# Mutations in a minibinder designed against actinodefensin-associated protein B

The target was actinodefensin-associated protein B from an unclassified Streptomyces.

Target sequence: MTTTPSTTPPPLPQLPPPGTPLRLGERVTLTPLPFGGAVLAAGSSLAVSDCGERDAEILGRLLGVGVPPPEAGAPVARFTAQLIAAGWLVPDRSS

Starting binder sequence: SYALAAKIDYKILKRYFKALPSEEAERDEKRLDYLIENIDDAKELLAAMKKMKDKWEKKAKAQ

Every structure and binding outcome described here was predicted by computation, and none was measured.

## Helix 1 and the target surface facing it

The first design carried A19G, and predicted affinity rose sharply over that of the starting binder. A19, in binder helix 1, had packed against F35 in a target loop, whereas G19 only grazed that ring. The gain thus came with less contact, which suggests that even a methyl group crowded F35 and that removing it let the helix settle more comfortably. This design became the running best.

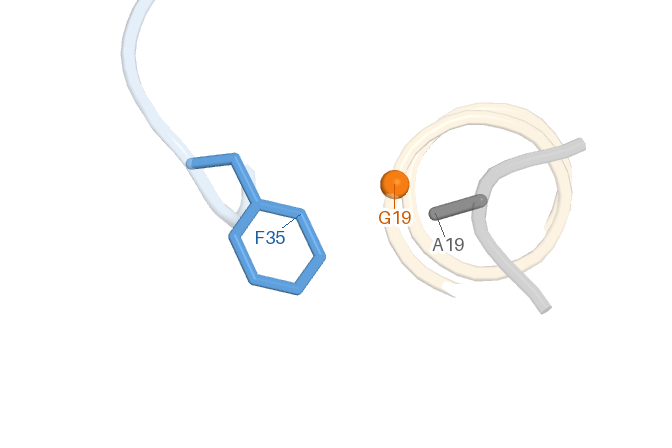
A19G is shown beside target F35, with the old side chain in gray, the new one in orange and target residues in blue. Each close-up shows one of several predicted models, with close polar atoms joined by dashes; the description keeps to bonds found in a majority of the models.

I8V left predicted affinity essentially unchanged. In helix 1, binder I8 had rested on the target strand residues T31 and A41. Valine, also branched and hydrophobic but one carbon shorter, still reached T31 but no longer met A41, so that contact appeared dispensable here. The running best retained I8.

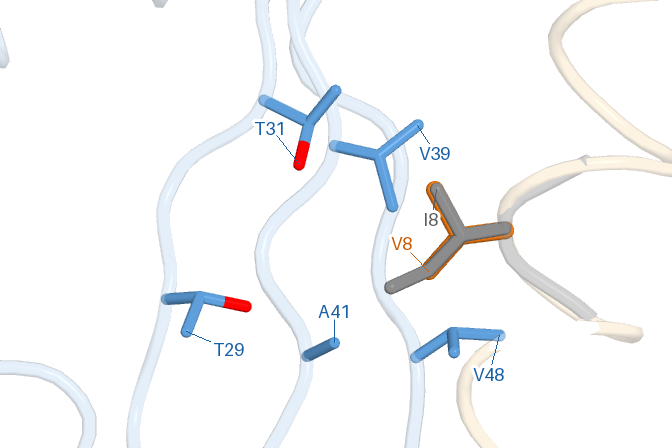
I8V is shown with target T29, T31, V39, A41 and V48.

With R15Y, predicted affinity fell steeply. Binder R15, in helix 1, had packed on target L33 and P34 and hydrogen-bonded to the backbone of P34 and G36. Tyrosine preserved the packing but lost the hydrogen bonds. Its hydroxyl sits at the end of a rigid ring and probably could not be aimed at the loop backbone as the donors of a flexible arginine could. The mutation was discarded.

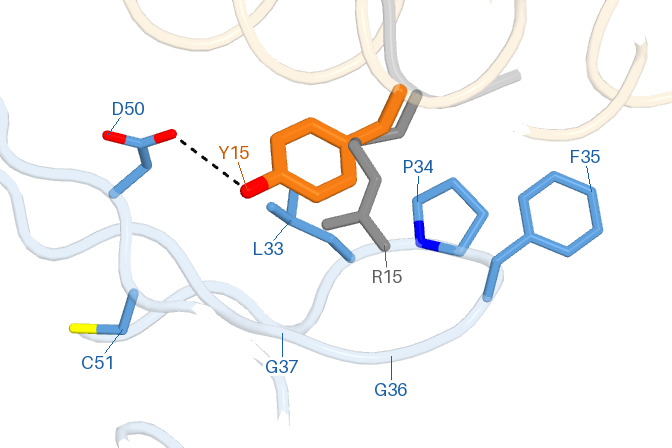
R15Y is shown with target L33, P34, F35, G36, G37 and D50.

L4Y was computed to be strongly unfavorable. Near the start of helix 1, binder L4 had lain against target A41 and L46. Tyrosine kept those partners, extended its packing to A42 and G43, and formed hydrogen bonds to T29 and to the backbone of A41 and A42. These richer contacts did not explain the loss. One possibility is that fitting the large ring and burying its hydroxyl cost more than the new interactions returned. Leucine stayed.

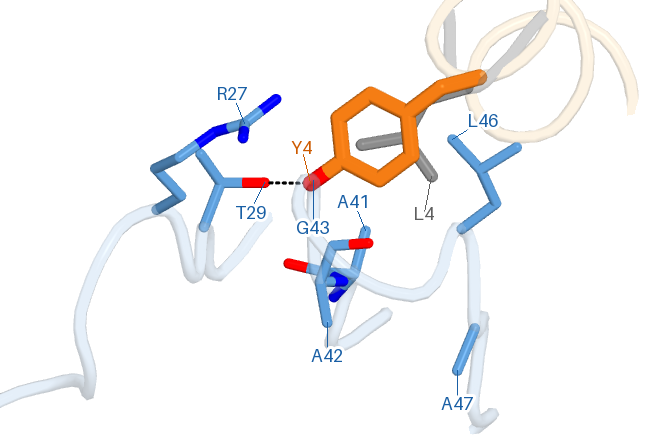
L4Y is shown with target T29, A41, A42, G43 and L46.

## Positions within helices 1 and 3

I12P was predicted to be very harmful. Binder I12 had packed against target P34 from the middle of helix 1, and the proline variant could not be placed reliably on the target. Proline lacks the amide hydrogen needed for helical hydrogen bonding, so it may have distorted the helix that presented the binding residues, in addition to removing a hydrophobic side chain. The running best was unchanged.

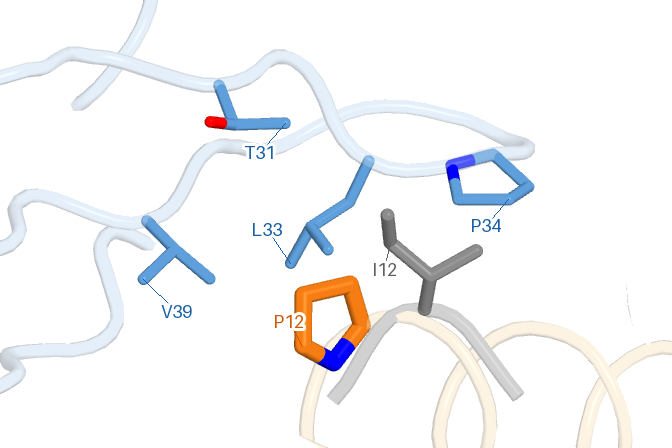
I12P, laid onto the earlier design's pose, is shown with target T31, L33, P34 and V39.

Predicted affinity decreased greatly with A48P. Binder A48 lay in helix 3 and had no persistent contact with the target, yet its replacement left the binding arrangement uncertain. The effect was presumably indirect: exchanging helix-favoring alanine for proline could have kinked helix 3 and weakened the fold supporting helix 1. A48 was retained.

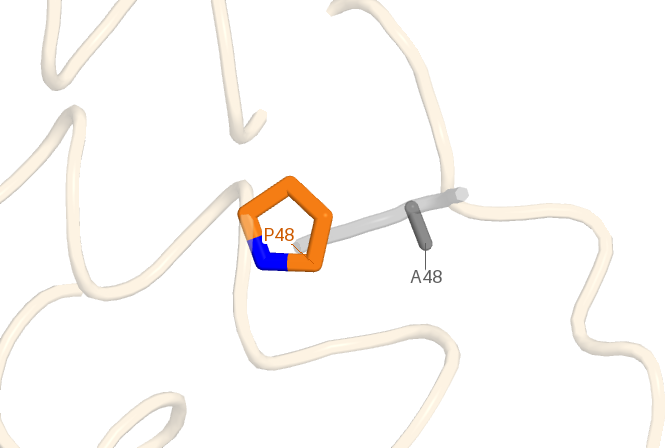
A48P is laid onto the earlier design's pose, with no target residue near enough to be drawn.

## Side chains facing the P34–G36 loop

R15W was expected to hurt binding severely. Whereas binder R15 had combined packing on target L33 and P34 with hydrogen bonds to the loop backbone, the tryptophan design yielded no dependable model of the complex. The indole does carry a hydrogen-bond donor, but it is fixed within a broad ring system that was probably hard to orient against this loop. The mutation was not carried forward.

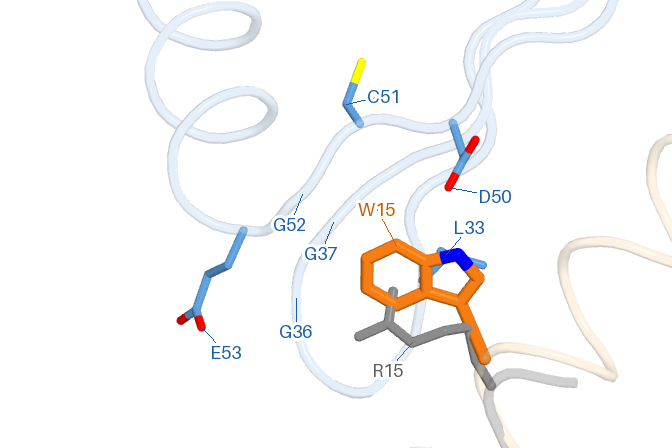
R15W is shown with target L33, G36, G37, D50, C51 and E53.

For R15F, the computed effect was also highly unfavorable. The position of the binder on the target was poorly defined, so no new contacts could be assigned. A phenylalanine side chain cannot replace the hydrogen bonds from binder R15 to the backbone of target P34 and G36. Taken together, the tyrosine, tryptophan and phenylalanine designs suggested that aromatic bulk was a poor substitute for a well-placed polar group. The running best kept R15.

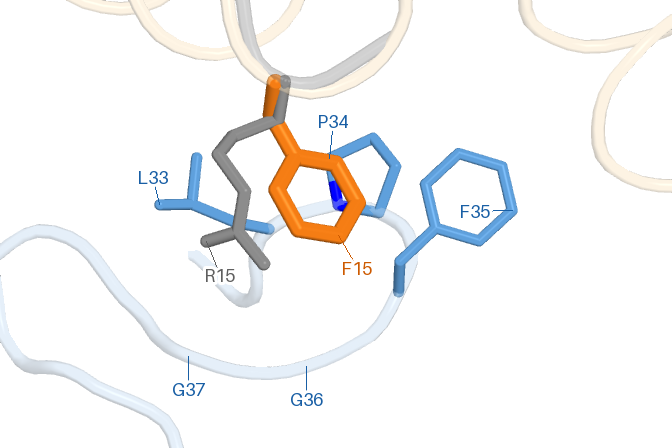
R15F, laid onto the earlier design's pose, is shown with target L33, P34, F35, G36 and G37.

Y16E produced a large fall in predicted affinity. Binder Y16, in helix 1, had packed on target P34 and F35, whose rings offer a natural surface for an aromatic side chain. With glutamate, no trustworthy bound arrangement emerged. The mutation removed that ring and introduced a negative charge beside a nonpolar patch, either of which could have been responsible. Tyrosine was preserved.

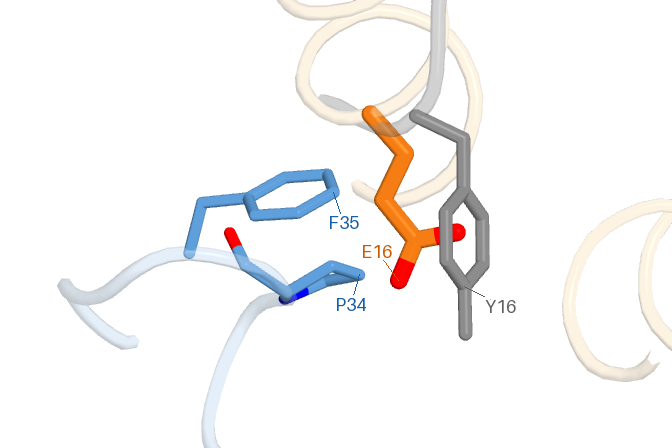
Y16E, laid onto the earlier design's pose, is shown with target P34 and F35.

## The strand surface around D50

Predicted affinity decreased with K11N. From helix 1, binder K11 had stretched across target V39 and V48 to form a salt bridge with D50, against which it also packed. The shorter, neutral asparagine only brushed these residues and L33. Other binder residues picked up contacts: I8 packed on target V39, I12 packed on L33, and R15 formed a salt bridge with D50. That rearrangement apparently made up for too little of the lost reach and charge, and the design was set aside.

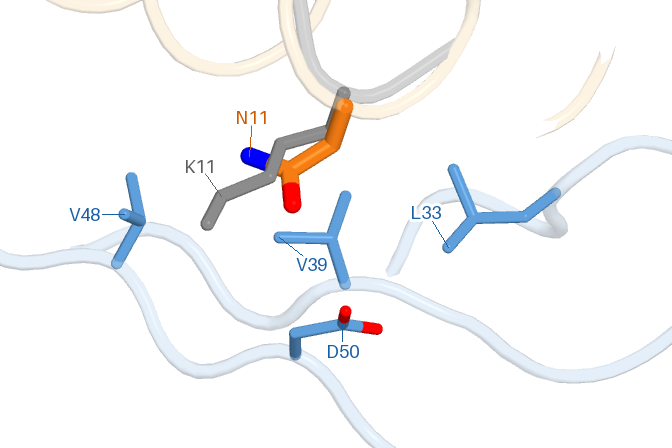
K11N is shown with target L33, V39, V48 and D50.

K11R was computed to be favorable. Like lysine, binder R11 packed on target V39, V48 and D50 and formed the salt bridge with D50. Because the partners were the same, the contacts alone did not account for the gain. The flat guanidinium group may have paired with the carboxylate in a better geometry while the aliphatic stem still covered the valines. This design, A19G/K11R, became the running best.

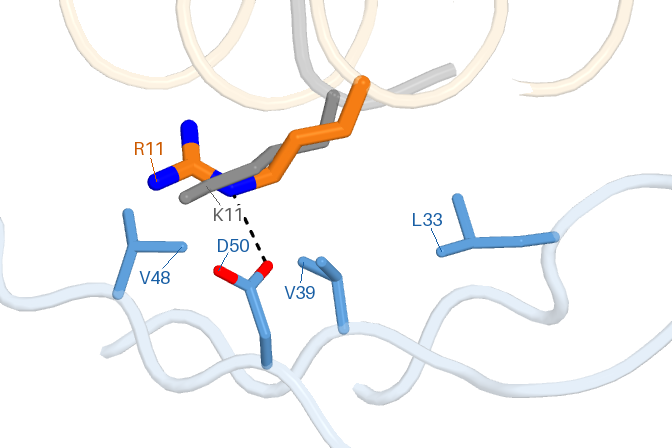
K11R is shown with target L33, V39, V48 and D50.

## The target loop backbone and the start of the binder

Predicted affinity increased when R15N was introduced. In the running best, binder R15 had packed on target L33 and P34, with backbone hydrogen bonding only to G36. N15 kept these interactions and added both packing on F35 and a hydrogen bond to its backbone. Binder Y16 regained packing on target F35, which it had lacked in the running best, and A60 in helix 3 also came against that ring.

The compact amide probably allowed the loop to approach more closely while still satisfying its backbone. That reading also fitted the aromatic variants, which were bulky, and arginine, which was large but could bend to offer a donor. The running best became A19G/K11R/R15N.

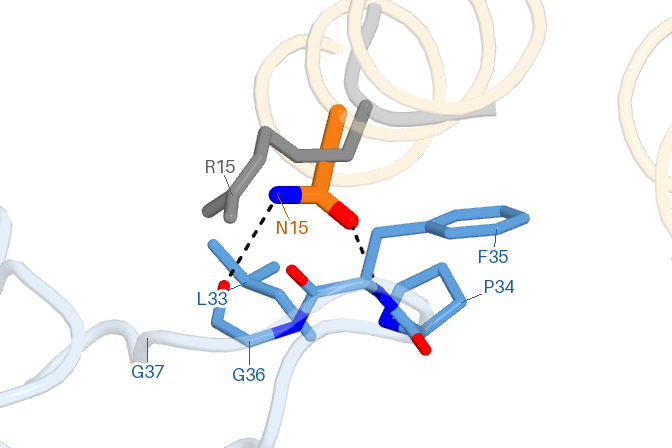
R15N is shown with target L33, P34, F35, G36 and G37.

S1N was predicted to be harmless, though it brought no clear benefit. Binder S1, in the loop preceding helix 1, had made only glancing contact with target L46, and asparagine did the same. An exchange of small polar residues at the edge of the interface plausibly had little to alter. Serine remained in the running best.

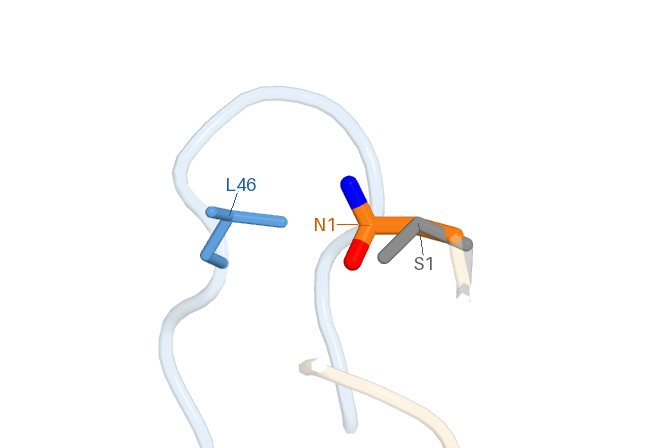
S1N is shown beside target L46.

## Side-chain size along helix 1

L4G lowered predicted affinity substantially. Binder L4 had covered target A41 and L46, while glycine left only a faint contact with L46. Binder I12 gained packing on target L33, but this evidently did not compensate. Glycine removed hydrophobic surface and may also have loosened the start of the helix. Since the larger tyrosine had fared badly as well, the site appeared to suit a nonpolar side chain of intermediate size, and L4 was kept.

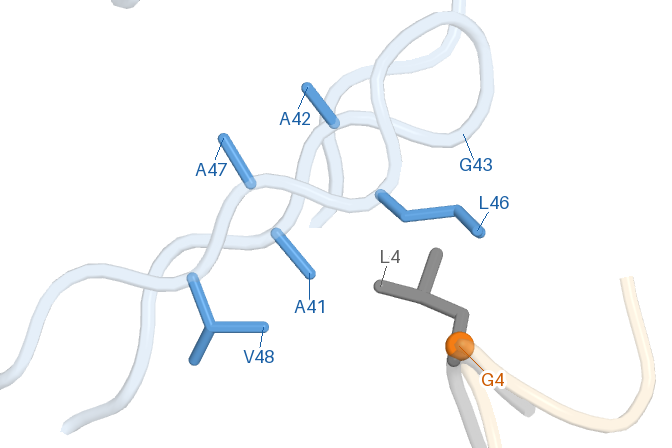
L4G is shown with target A41, A42, G43, L46 and V48.

G19M was expected to hurt considerably. Binder G19 had scarcely met target F35, and methionine packed against it, but the hydrogen bond from binder N15 to the backbone of target G36 disappeared. The added bulk probably held the loop away from the helix. This agreed with the earlier advantage of glycine over alanine: room beside F35 seemed more valuable at this position than direct contact. The running best retained G19.

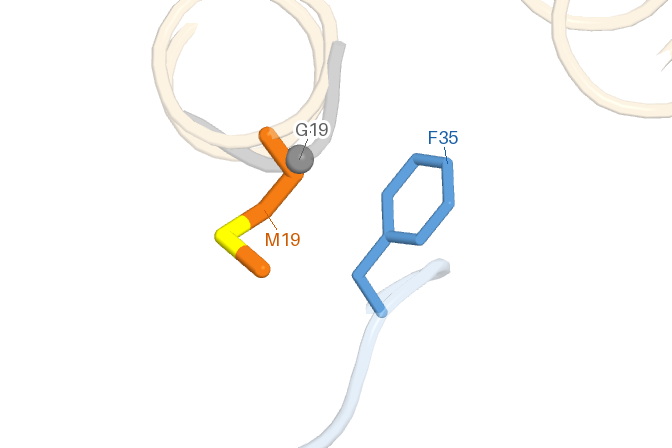
G19M is shown beside target F35.

A steep drop in predicted affinity followed R11S. Binder R11 had packed on target V39 and V48 and formed a salt bridge with D50, and the serine design had no well-defined placement on the target. Serine is uncharged and probably too short to cover the valines or reach the aspartate. As with asparagine, the result pointed to a preference for a long, positively charged side chain, although length and charge were never varied separately. The mutation was not adopted.

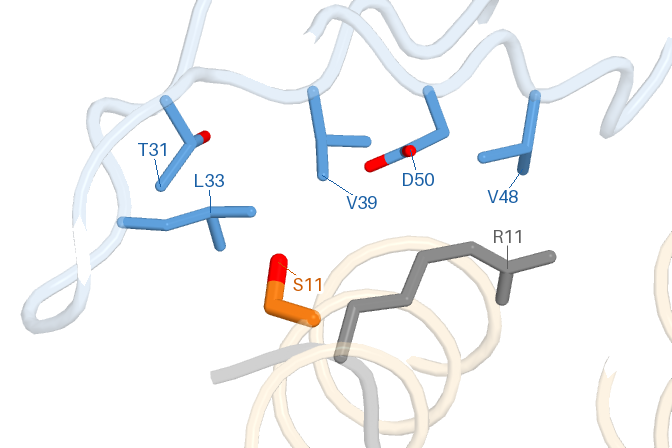
R11S is shown with target T31, L33, V39, V48 and D50.

## The resulting interface

The best design overall was A19G/K11R/R15N. Its predicted affinity was much higher than that of the starting binder, and its interface was modelled with confidence.

Final binder sequence: SYALAAKIDYRILKNYFKGLPSEEAERDEKRLDYLIENIDDAKELLAAMKKMKDKWEKKAKAQ

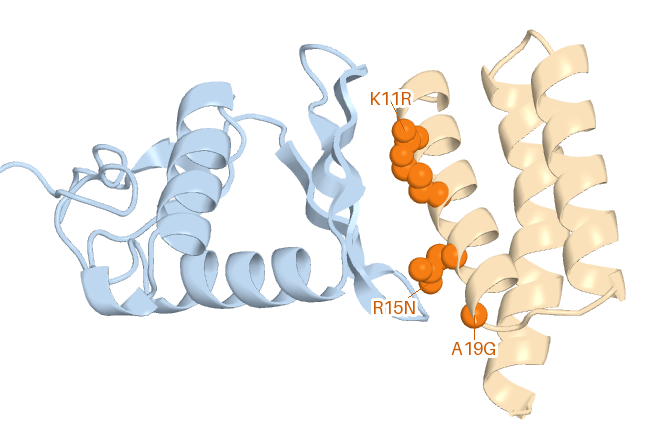
The whole final complex is shown with the target in pale blue, the binder in pale orange and the side chains that differ from the start as orange spheres.

The predictions favored a binder whose helix 1 bridged the target strands and the P34–G36 loop. On the strands, they favored a medium-sized hydrophobic residue at binder position 4, with leucine against target A41 and L46, and a branched nonpolar residue at position 8, with isoleucine or valine against target T31. Position 11 called for a long cationic side chain, preferably arginine, to cross target V39 and V48 and pair with D50. Binder K7 packed on target V48 and hydrogen-bonded to the backbone of L46, but was never varied.

At the loop, the predictions favored a compact polar residue at binder position 15, where asparagine hydrogen-bonded to the backbone of target F35 and G36. The preferred surroundings were I12 against target P34, an aromatic Y16 against P34 and F35, and glycine at position 19, which left room for F35. Binder L20 and A60 also packed on that ring, although their contributions were not tested.

The predictions disfavored aromatic residues at binder position 15, added bulk at 19, short neutral residues at 11, glutamate at 16, and either glycine or tyrosine at 4. They also argued against proline within the helices, even at a position that made no lasting contact with the target.